# Designing an antibody against a DUF3703 domain-containing protein

A surface rich in charged side chains poses a chemical problem. Water already satisfies its polar groups, so a binder must replace the interactions it displaces. Our target, a DUF3703 domain-containing protein from Betaproteobacteria, presents such a site: helices and adjoining loops where acidic, basic and hydrophobic residues lie close together.

Target sequence: MHDPIDFDPILYAHLMKKYRESAPHDLADQWLLLETLHVVSQTQFIPHLRVHDLMLHQAWRTRDWAEVSGQILRLLLVPLGHLTGRLPLGNSGRSDISPFKPMPPRRDMAEVVAQAHRTIARAAEIPS

Starting antibody Fv: VH: QVQLQESGPGLVKPSQTLSLTCSFSGFSPSSSLYEMGWIRQPSGKGLEWLAYIDSDDNKEYNPSLKSRLTISKDTSKNQVSLKITSVTAADTAVYFCARTFNFRTTYWGQGTLVTVSS VL: DIQMTQSTSSLSASVGDRVTITCRASQRIDTNLAWYQQKPGKAVKLLIYYANSLQSGVPSRFSGSGSGTDYTLTISSLQQEDFATYFCQQNYELPLTFGQGTKLEIK

All structures and changes in binding described here come from computation, not from experiment. The prefixes H: and L: mark the antibody's heavy and light chains, and residues without a prefix belong to the target. Numbering runs sequentially along each chain. Each mutant is built on and compared with the current lead, initially the starting Fv, which has no reliably predicted position on the target.

## The heavy-chain loops and the helical face

We begin with H:D56W in CDR-H2 and H:R104N in CDR-H3, which remove two charges whose partners are unknown. The mutant is predicted to bind worse and is dropped. Its placement is also uncertain, so there are no contacts to explain the decline.

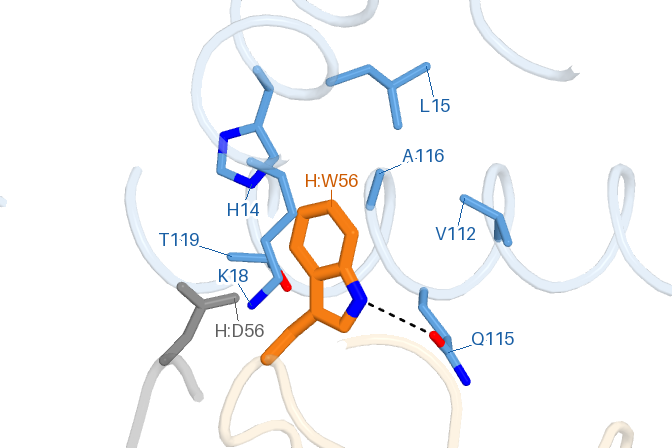
H:D56W is shown with the old side chain in gray, the new one in orange, and target residues including K18, Q115 and T119 in blue. These views use one predicted model apiece and draw its polar contacts as dashes; the text counts only contacts that most of the models share.

The next mutant reverses a charge in CDR-H1 with H:E35R and adds an aromatic ring to CDR-L3 with L:L96Y. Neither original residue has dependable contacts. The pair ranks higher and becomes the current lead. The Fv now takes a defined position, but the contacts leave the gain unexplained: H:R35 sits near the similarly charged R118, and L:Y96 has no consistent target partner.

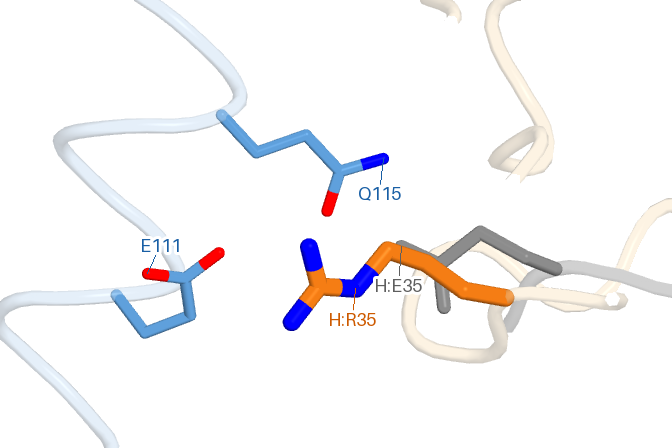
H:E35R is shown with target E111 and Q115.

In this lead, H:L33 rests against D29, L32 and V112, while H:N58 hydrogen-bonds to T119 and R122. Combining H:L33Y with H:N58D is predicted to be severely damaging, and the lead stands. The complex loses its defined arrangement. Tyrosine may be too bulky for the leucine's site, and aspartate lacks asparagine's hydrogen-bond donor, but either mutation could be responsible.

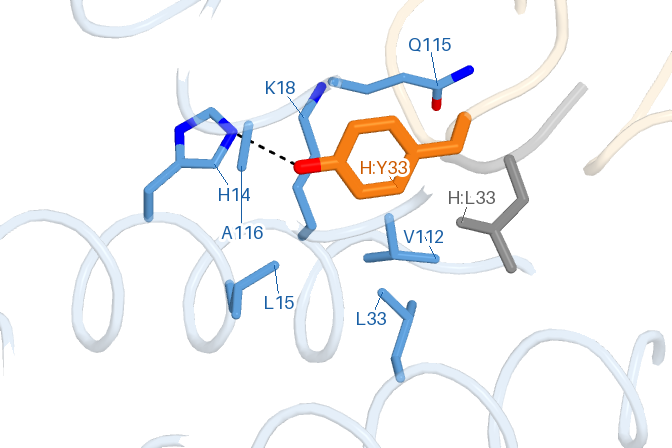
H:L33Y is shown with target residues including K18, L33 and V112.

Now consider H:S32V with H:D57G. The serine touches K18 and bonds through its backbone to Q115; the aspartate uses its backbone to bond to R122. Predicted affinity is higher, and both mutations are kept. The backbone bonds survive, and H:V32 adds contact with target L33 and V112. Covering these hydrophobic side chains plausibly helps, although the glycine may also contribute.

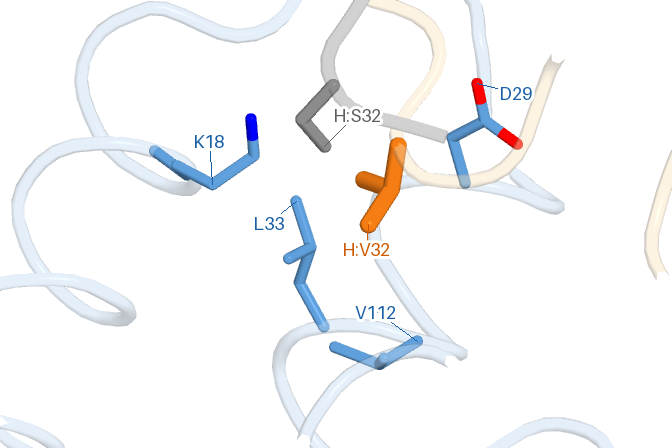
H:S32V is shown with target K18, D29, L33 and V112.

## Around target E111 and R118

A broader mutant combines H:V32R, H:R35E, H:N102T and L:L96P's position changed again as L:Y96P. In the current lead, H:V32 covers the hydrophobic patch, H:R35 forms a salt bridge with E111 while remaining near R118, H:N102 touches D108, and L:Y96 has no regular partner. The set is predicted to weaken binding and is discarded. H:R32 loses V112, H:E35 and L:P96 make no lasting contact, and H:T102 shifts to E111. The backbone of L:D30 gains a bond to R107, but H:D56 loses one to Q115. The missing salt bridge and reduced hydrophobic cover are likely costs.

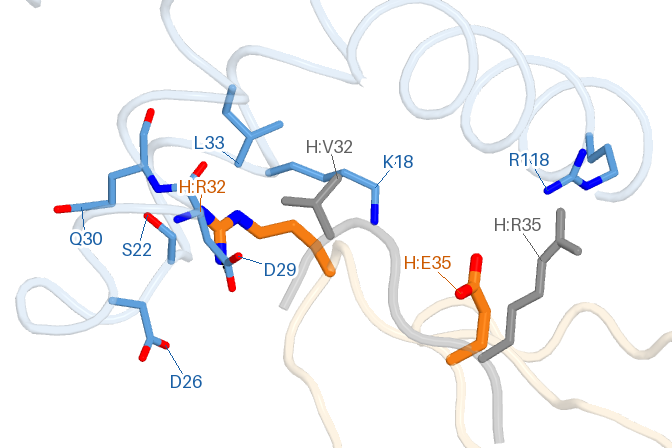
H:V32R and H:R35E are shown with target residues including K18, S22, L33 and R118.

H:N58D returns, now with L:T31G in CDR-L1. The asparagine lies against R118 and bonds to T119 and R122, and the threonine bonds to R107. This mutant ranks far lower and is set aside. No dependable binding geometry emerges. An acid beside two arginines looks attractive, but the neutral amide may suit a loop that already carries H:D54 and H:D56. Losing the threonine hydroxyl could also matter.

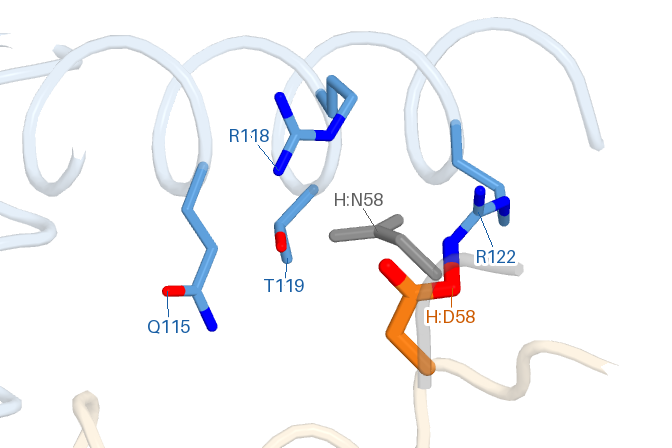
H:N58D is shown with target Q115, R118, T119 and R122.

H:R35G removes the side chain that pairs with E111, and the accompanying H:F103M replaces a ring that only grazes that glutamate. Predicted affinity is lower, so the lead is unchanged. H:G35 has no stable contact, H:M103 just brushes R118, and H:N102 leaves D108. H:R104 and L:Y50 now engage E111, apparently without making up for the losses.

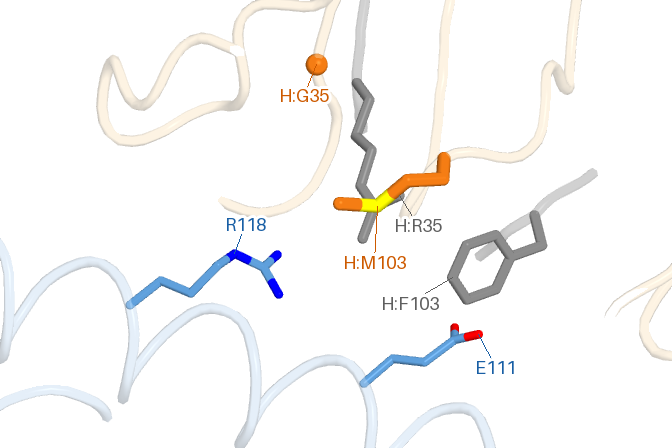
H:R35G and H:F103M are shown with target E111 and R118.

## CDR-H2 and its neighbors

The next pair is H:L33M and H:D56W. The leucine contacts L32, D108, E111 and V112. The aspartate forms a salt bridge with K18, hydrogen bonds with Q115 and T119, and a backbone bond with R122. The exchange is predicted to be tolerated, ranking about level, and the lead is retained. H:M33 moves to A28, while H:W56 spreads over H14, L15, K18, Q115, A116 and T119, keeping bonds to Q115 and R122. Broader packing may offset the lost salt bridge in this background.

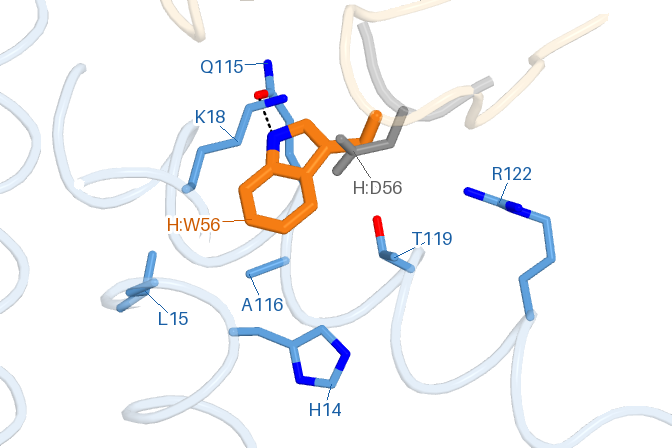
H:D56W is shown with target residues including H14, L15, K18 and Q115.

H:D56R reverses the charge at the same position, alongside H:S30R, which replaces a serine that skims E21, S22, A23 and D29. The mutant is predicted to bind much worse and is rejected. It cannot be placed reliably. Repulsion between H:R56 and K18 is a reasonable guess, though the second arginine may share the blame.

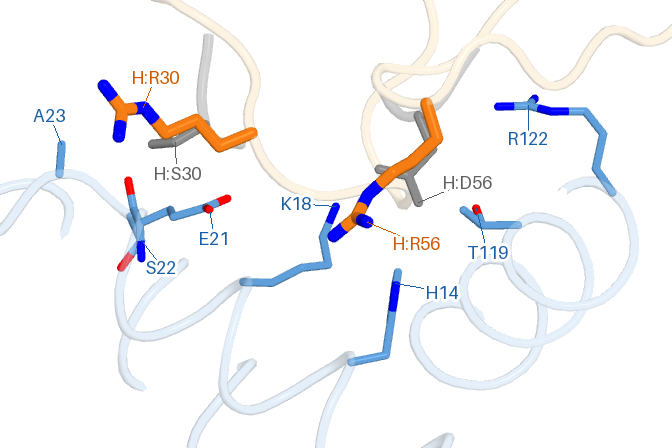
H:D56R and H:S30R are overlaid on the lead's pose, with target residues including K18, E21, S22 and R122.

Another mutant brings together H:S30T, H:N58D, H:N102S and, in CDR-L2, L:N52D. H:S30 makes only glancing contacts, H:N58 bonds to T119 and R122, H:N102 touches D108, and L:N52 has no persistent partner. The combination is predicted to weaken binding greatly and is not kept. Its geometry is again unresolved. Every mutant carrying H:N58D has now fallen sharply, which casts suspicion on that mutation without isolating it.

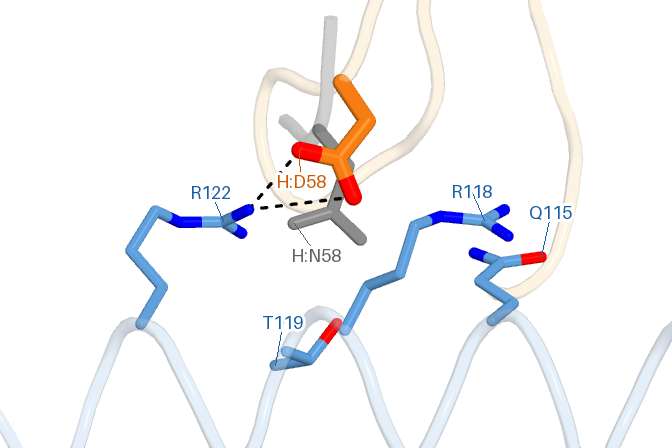
H:N58D is shown beside target Q115, R118, T119 and R122.

H:G57E and L:N32R add charge at two hydrogen-bonding positions: the glycine backbone bonds to R122, and the asparagine to R107. The result ranks lower, leaving the lead in place. H:E57 scarcely reaches R122, and L:R32 gains a salt bridge with E111 but approaches the positive R107. That repulsion and the lost hydrogen bonds probably outweigh the new ion pair.

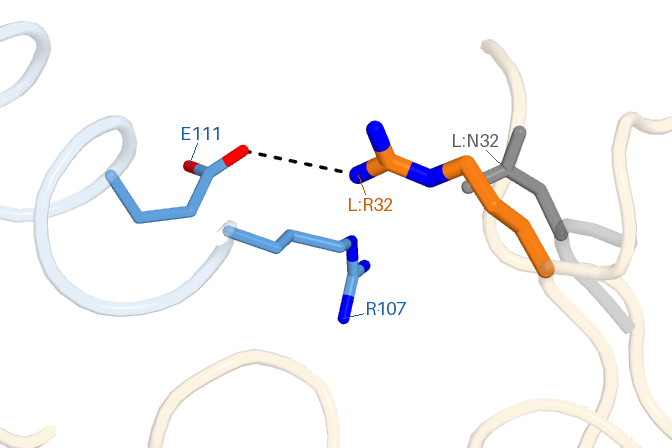
L:N32R is shown with target R107 and E111.

## CDR-H3 and the surrounding loops

Within CDR-H3, H:N102S shortens the residue touching D108, and H:T105N changes one with no sustained target contact. Together they are predicted to be advantageous, giving a new lead. H:S102 lies against E111, and neighboring H:F101 gains contact with E111 and V112, although H:R104 comes near the positive R106. The loop may settle more favorably, but neither mutation can be credited alone.

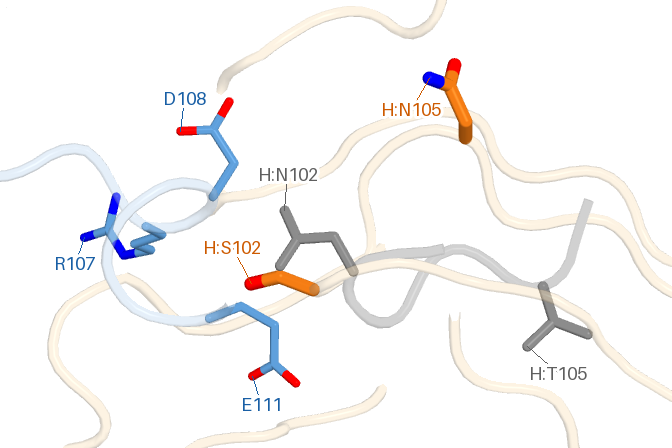
H:N102S and H:T105N are shown with target R107, D108 and E111.

Next come H:V32N and H:S102K. The valine currently touches K18 and S22, with backbone bonds to D29 and Q115, and the serine touches E111. This mutant is predicted to bind worse and is dropped. H:N32 hydrogen-bonds to K18 but loses the valine's packing. H:K102 reaches D108, E111, V112 and Q115, while H:F101 loses E111 and V112. The added polar contacts seem a poor trade for nonpolar packing.

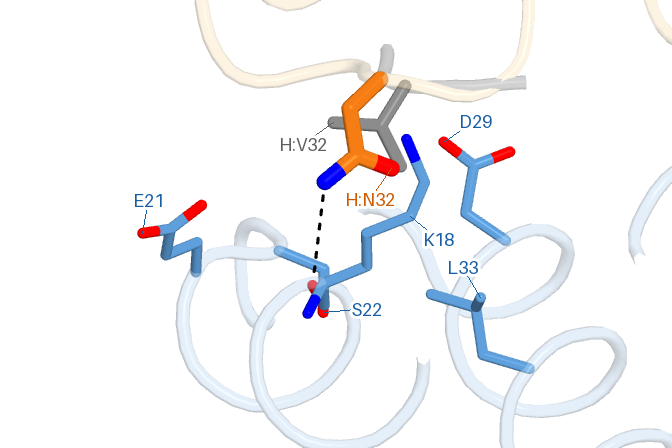
H:V32N is shown with target residues including K18, S22 and D29.

H:S28T, H:D56T, H:R104Y and L:D30E span the interface. H:S28 brushes target H25 and D26, H:D56 and H:R104 form salt bridges with K18 and D108 respectively, and the L:D30 backbone bonds to R107. Predicted affinity is far lower, and the lead stays. No trustworthy arrangement remains to inspect, but removing both salt bridges is a plausible cause.

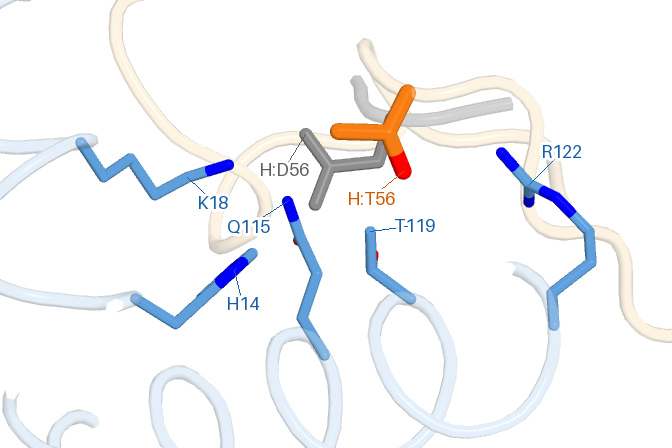
H:D56T is overlaid on the lead's pose, with target H14, K18, Q115, T119 and R122.

## CDR-H1 and the target loop around D26

A mutant confined to CDR-H1 carries H:S30M, H:S31R, H:L33I and H:R35N. Beforehand, H:S30 touches A23, H:S31 bonds to D29, H:L33 sits against D29, L32, L33 and V112, and H:R35 pairs with E111. The set is predicted to be damaging and is discarded. H:M30 loses steady contact, H:R31 bonds to the E21 backbone, H:I33 keeps the hydrophobic partners, and H:N35 hardly meets E111. Losing the salt bridge, along with CDR-H3 packing against E111, probably contributes.

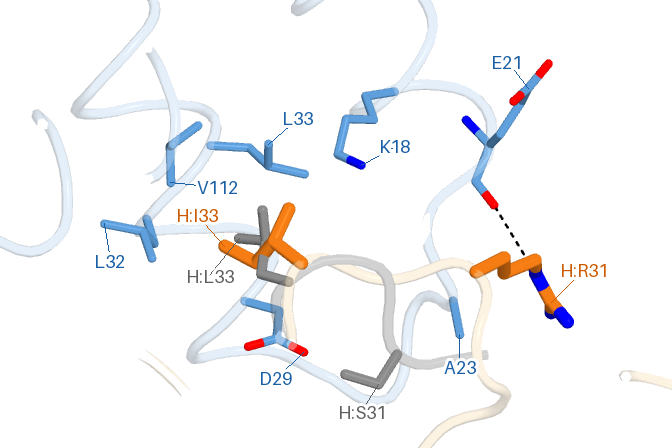
H:L33I and H:S31R are shown with target residues including E21, D29, L32, L33 and V112.

H:S30T and L:N52D reappear with H:M36D and H:K59T. Of the residues replaced, only H:S30 consistently touches the target, at A23. The combination is predicted to strengthen binding and becomes the lead. H:T30 hydrogen-bonds to target H25 and D26, and both H:S28 and the H:S31 backbone gain bonds to D26. H:R35 no longer crowds R118, although H:V32 loses its bond to Q115 and H:F101 leaves E111. The new polar network is a likely benefit; the other mutated residues still lack steady contacts but could act indirectly.

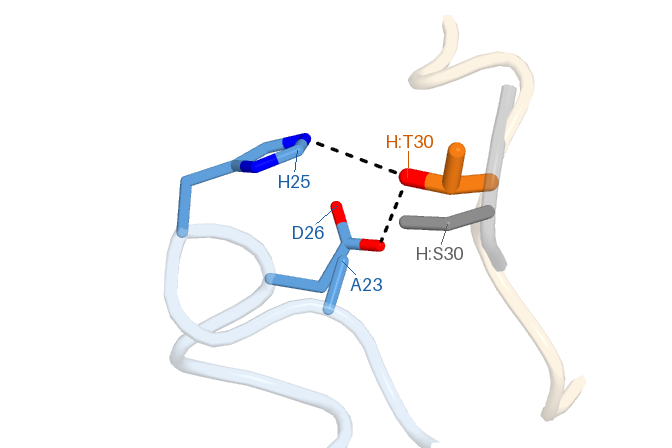
H:S30T is shown with target A23, H25 and D26.

## The whole interface

This lead is the best design overall, and it is predicted to bind far better than the start, with a well-defined interface. It carries H:S30T, H:S32V, H:E35R, H:M36D, H:D57G, H:K59T, H:N102S, H:T105N, L:N52D and L:L96Y.

Final sequence: VH: QVQLQESGPGLVKPSQTLSLTCSFSGFSPTSVLYRDGWIRQPSGKGLEWLAYIDSDGNTEYNPSLKSRLTISKDTSKNQVSLKITSVTAADTAVYFCARTFSFRNTYWGQGTLVTVSS VL: DIQMTQSTSSLSASVGDRVTITCRASQRIDTNLAWYQQKPGKAVKLLIYYADSLQSGVPSRFSGSGSGTDYTLTISSLQQEDFATYFCQQNYELPYTFGQGTKLEIK

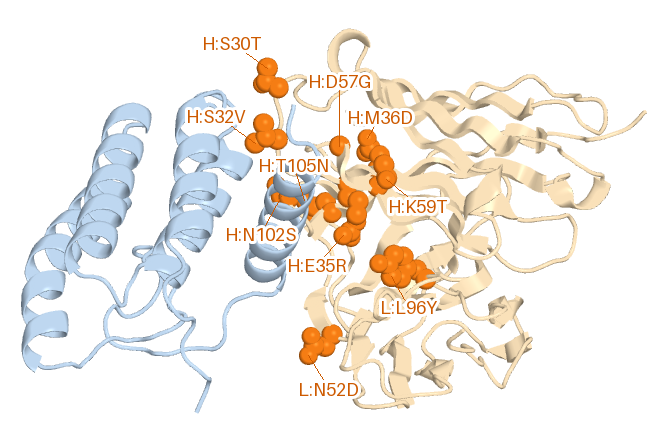
The final complex is shown with the target in pale blue, the binder in pale orange, and side chains that differ from the start as orange spheres.

Because mutations always arrive in groups, preferences at single positions remain inferences. The predictions favor a compact nonpolar center, with H:V32 against K18 and D29, H:L33 against L32, L33 and V112, and the rings of H:F101 and H:F103 over A28 and the surface around V112. Around it, they favor matched charges: H:R35 with E111, H:R104 with D108, H:D54 with R118, and H:D56 with K18, though tryptophan at H:56 is tolerated in one background.

At the rim, the predictions favor small polar residues at H:28, H:30 and H:31 facing H25, D26 and D29, glycine at H:57 beside R122, and a neutral amide at H:58 for T119 and R122. L:T31 and L:Y50 supply hydrogen bonds to R107 and E111. The predictions argue against aspartate at H:58, arginine or threonine at H:56, polar replacements for H:V32, tyrosine at H:33, and giving up the arginines that face E111 and D108.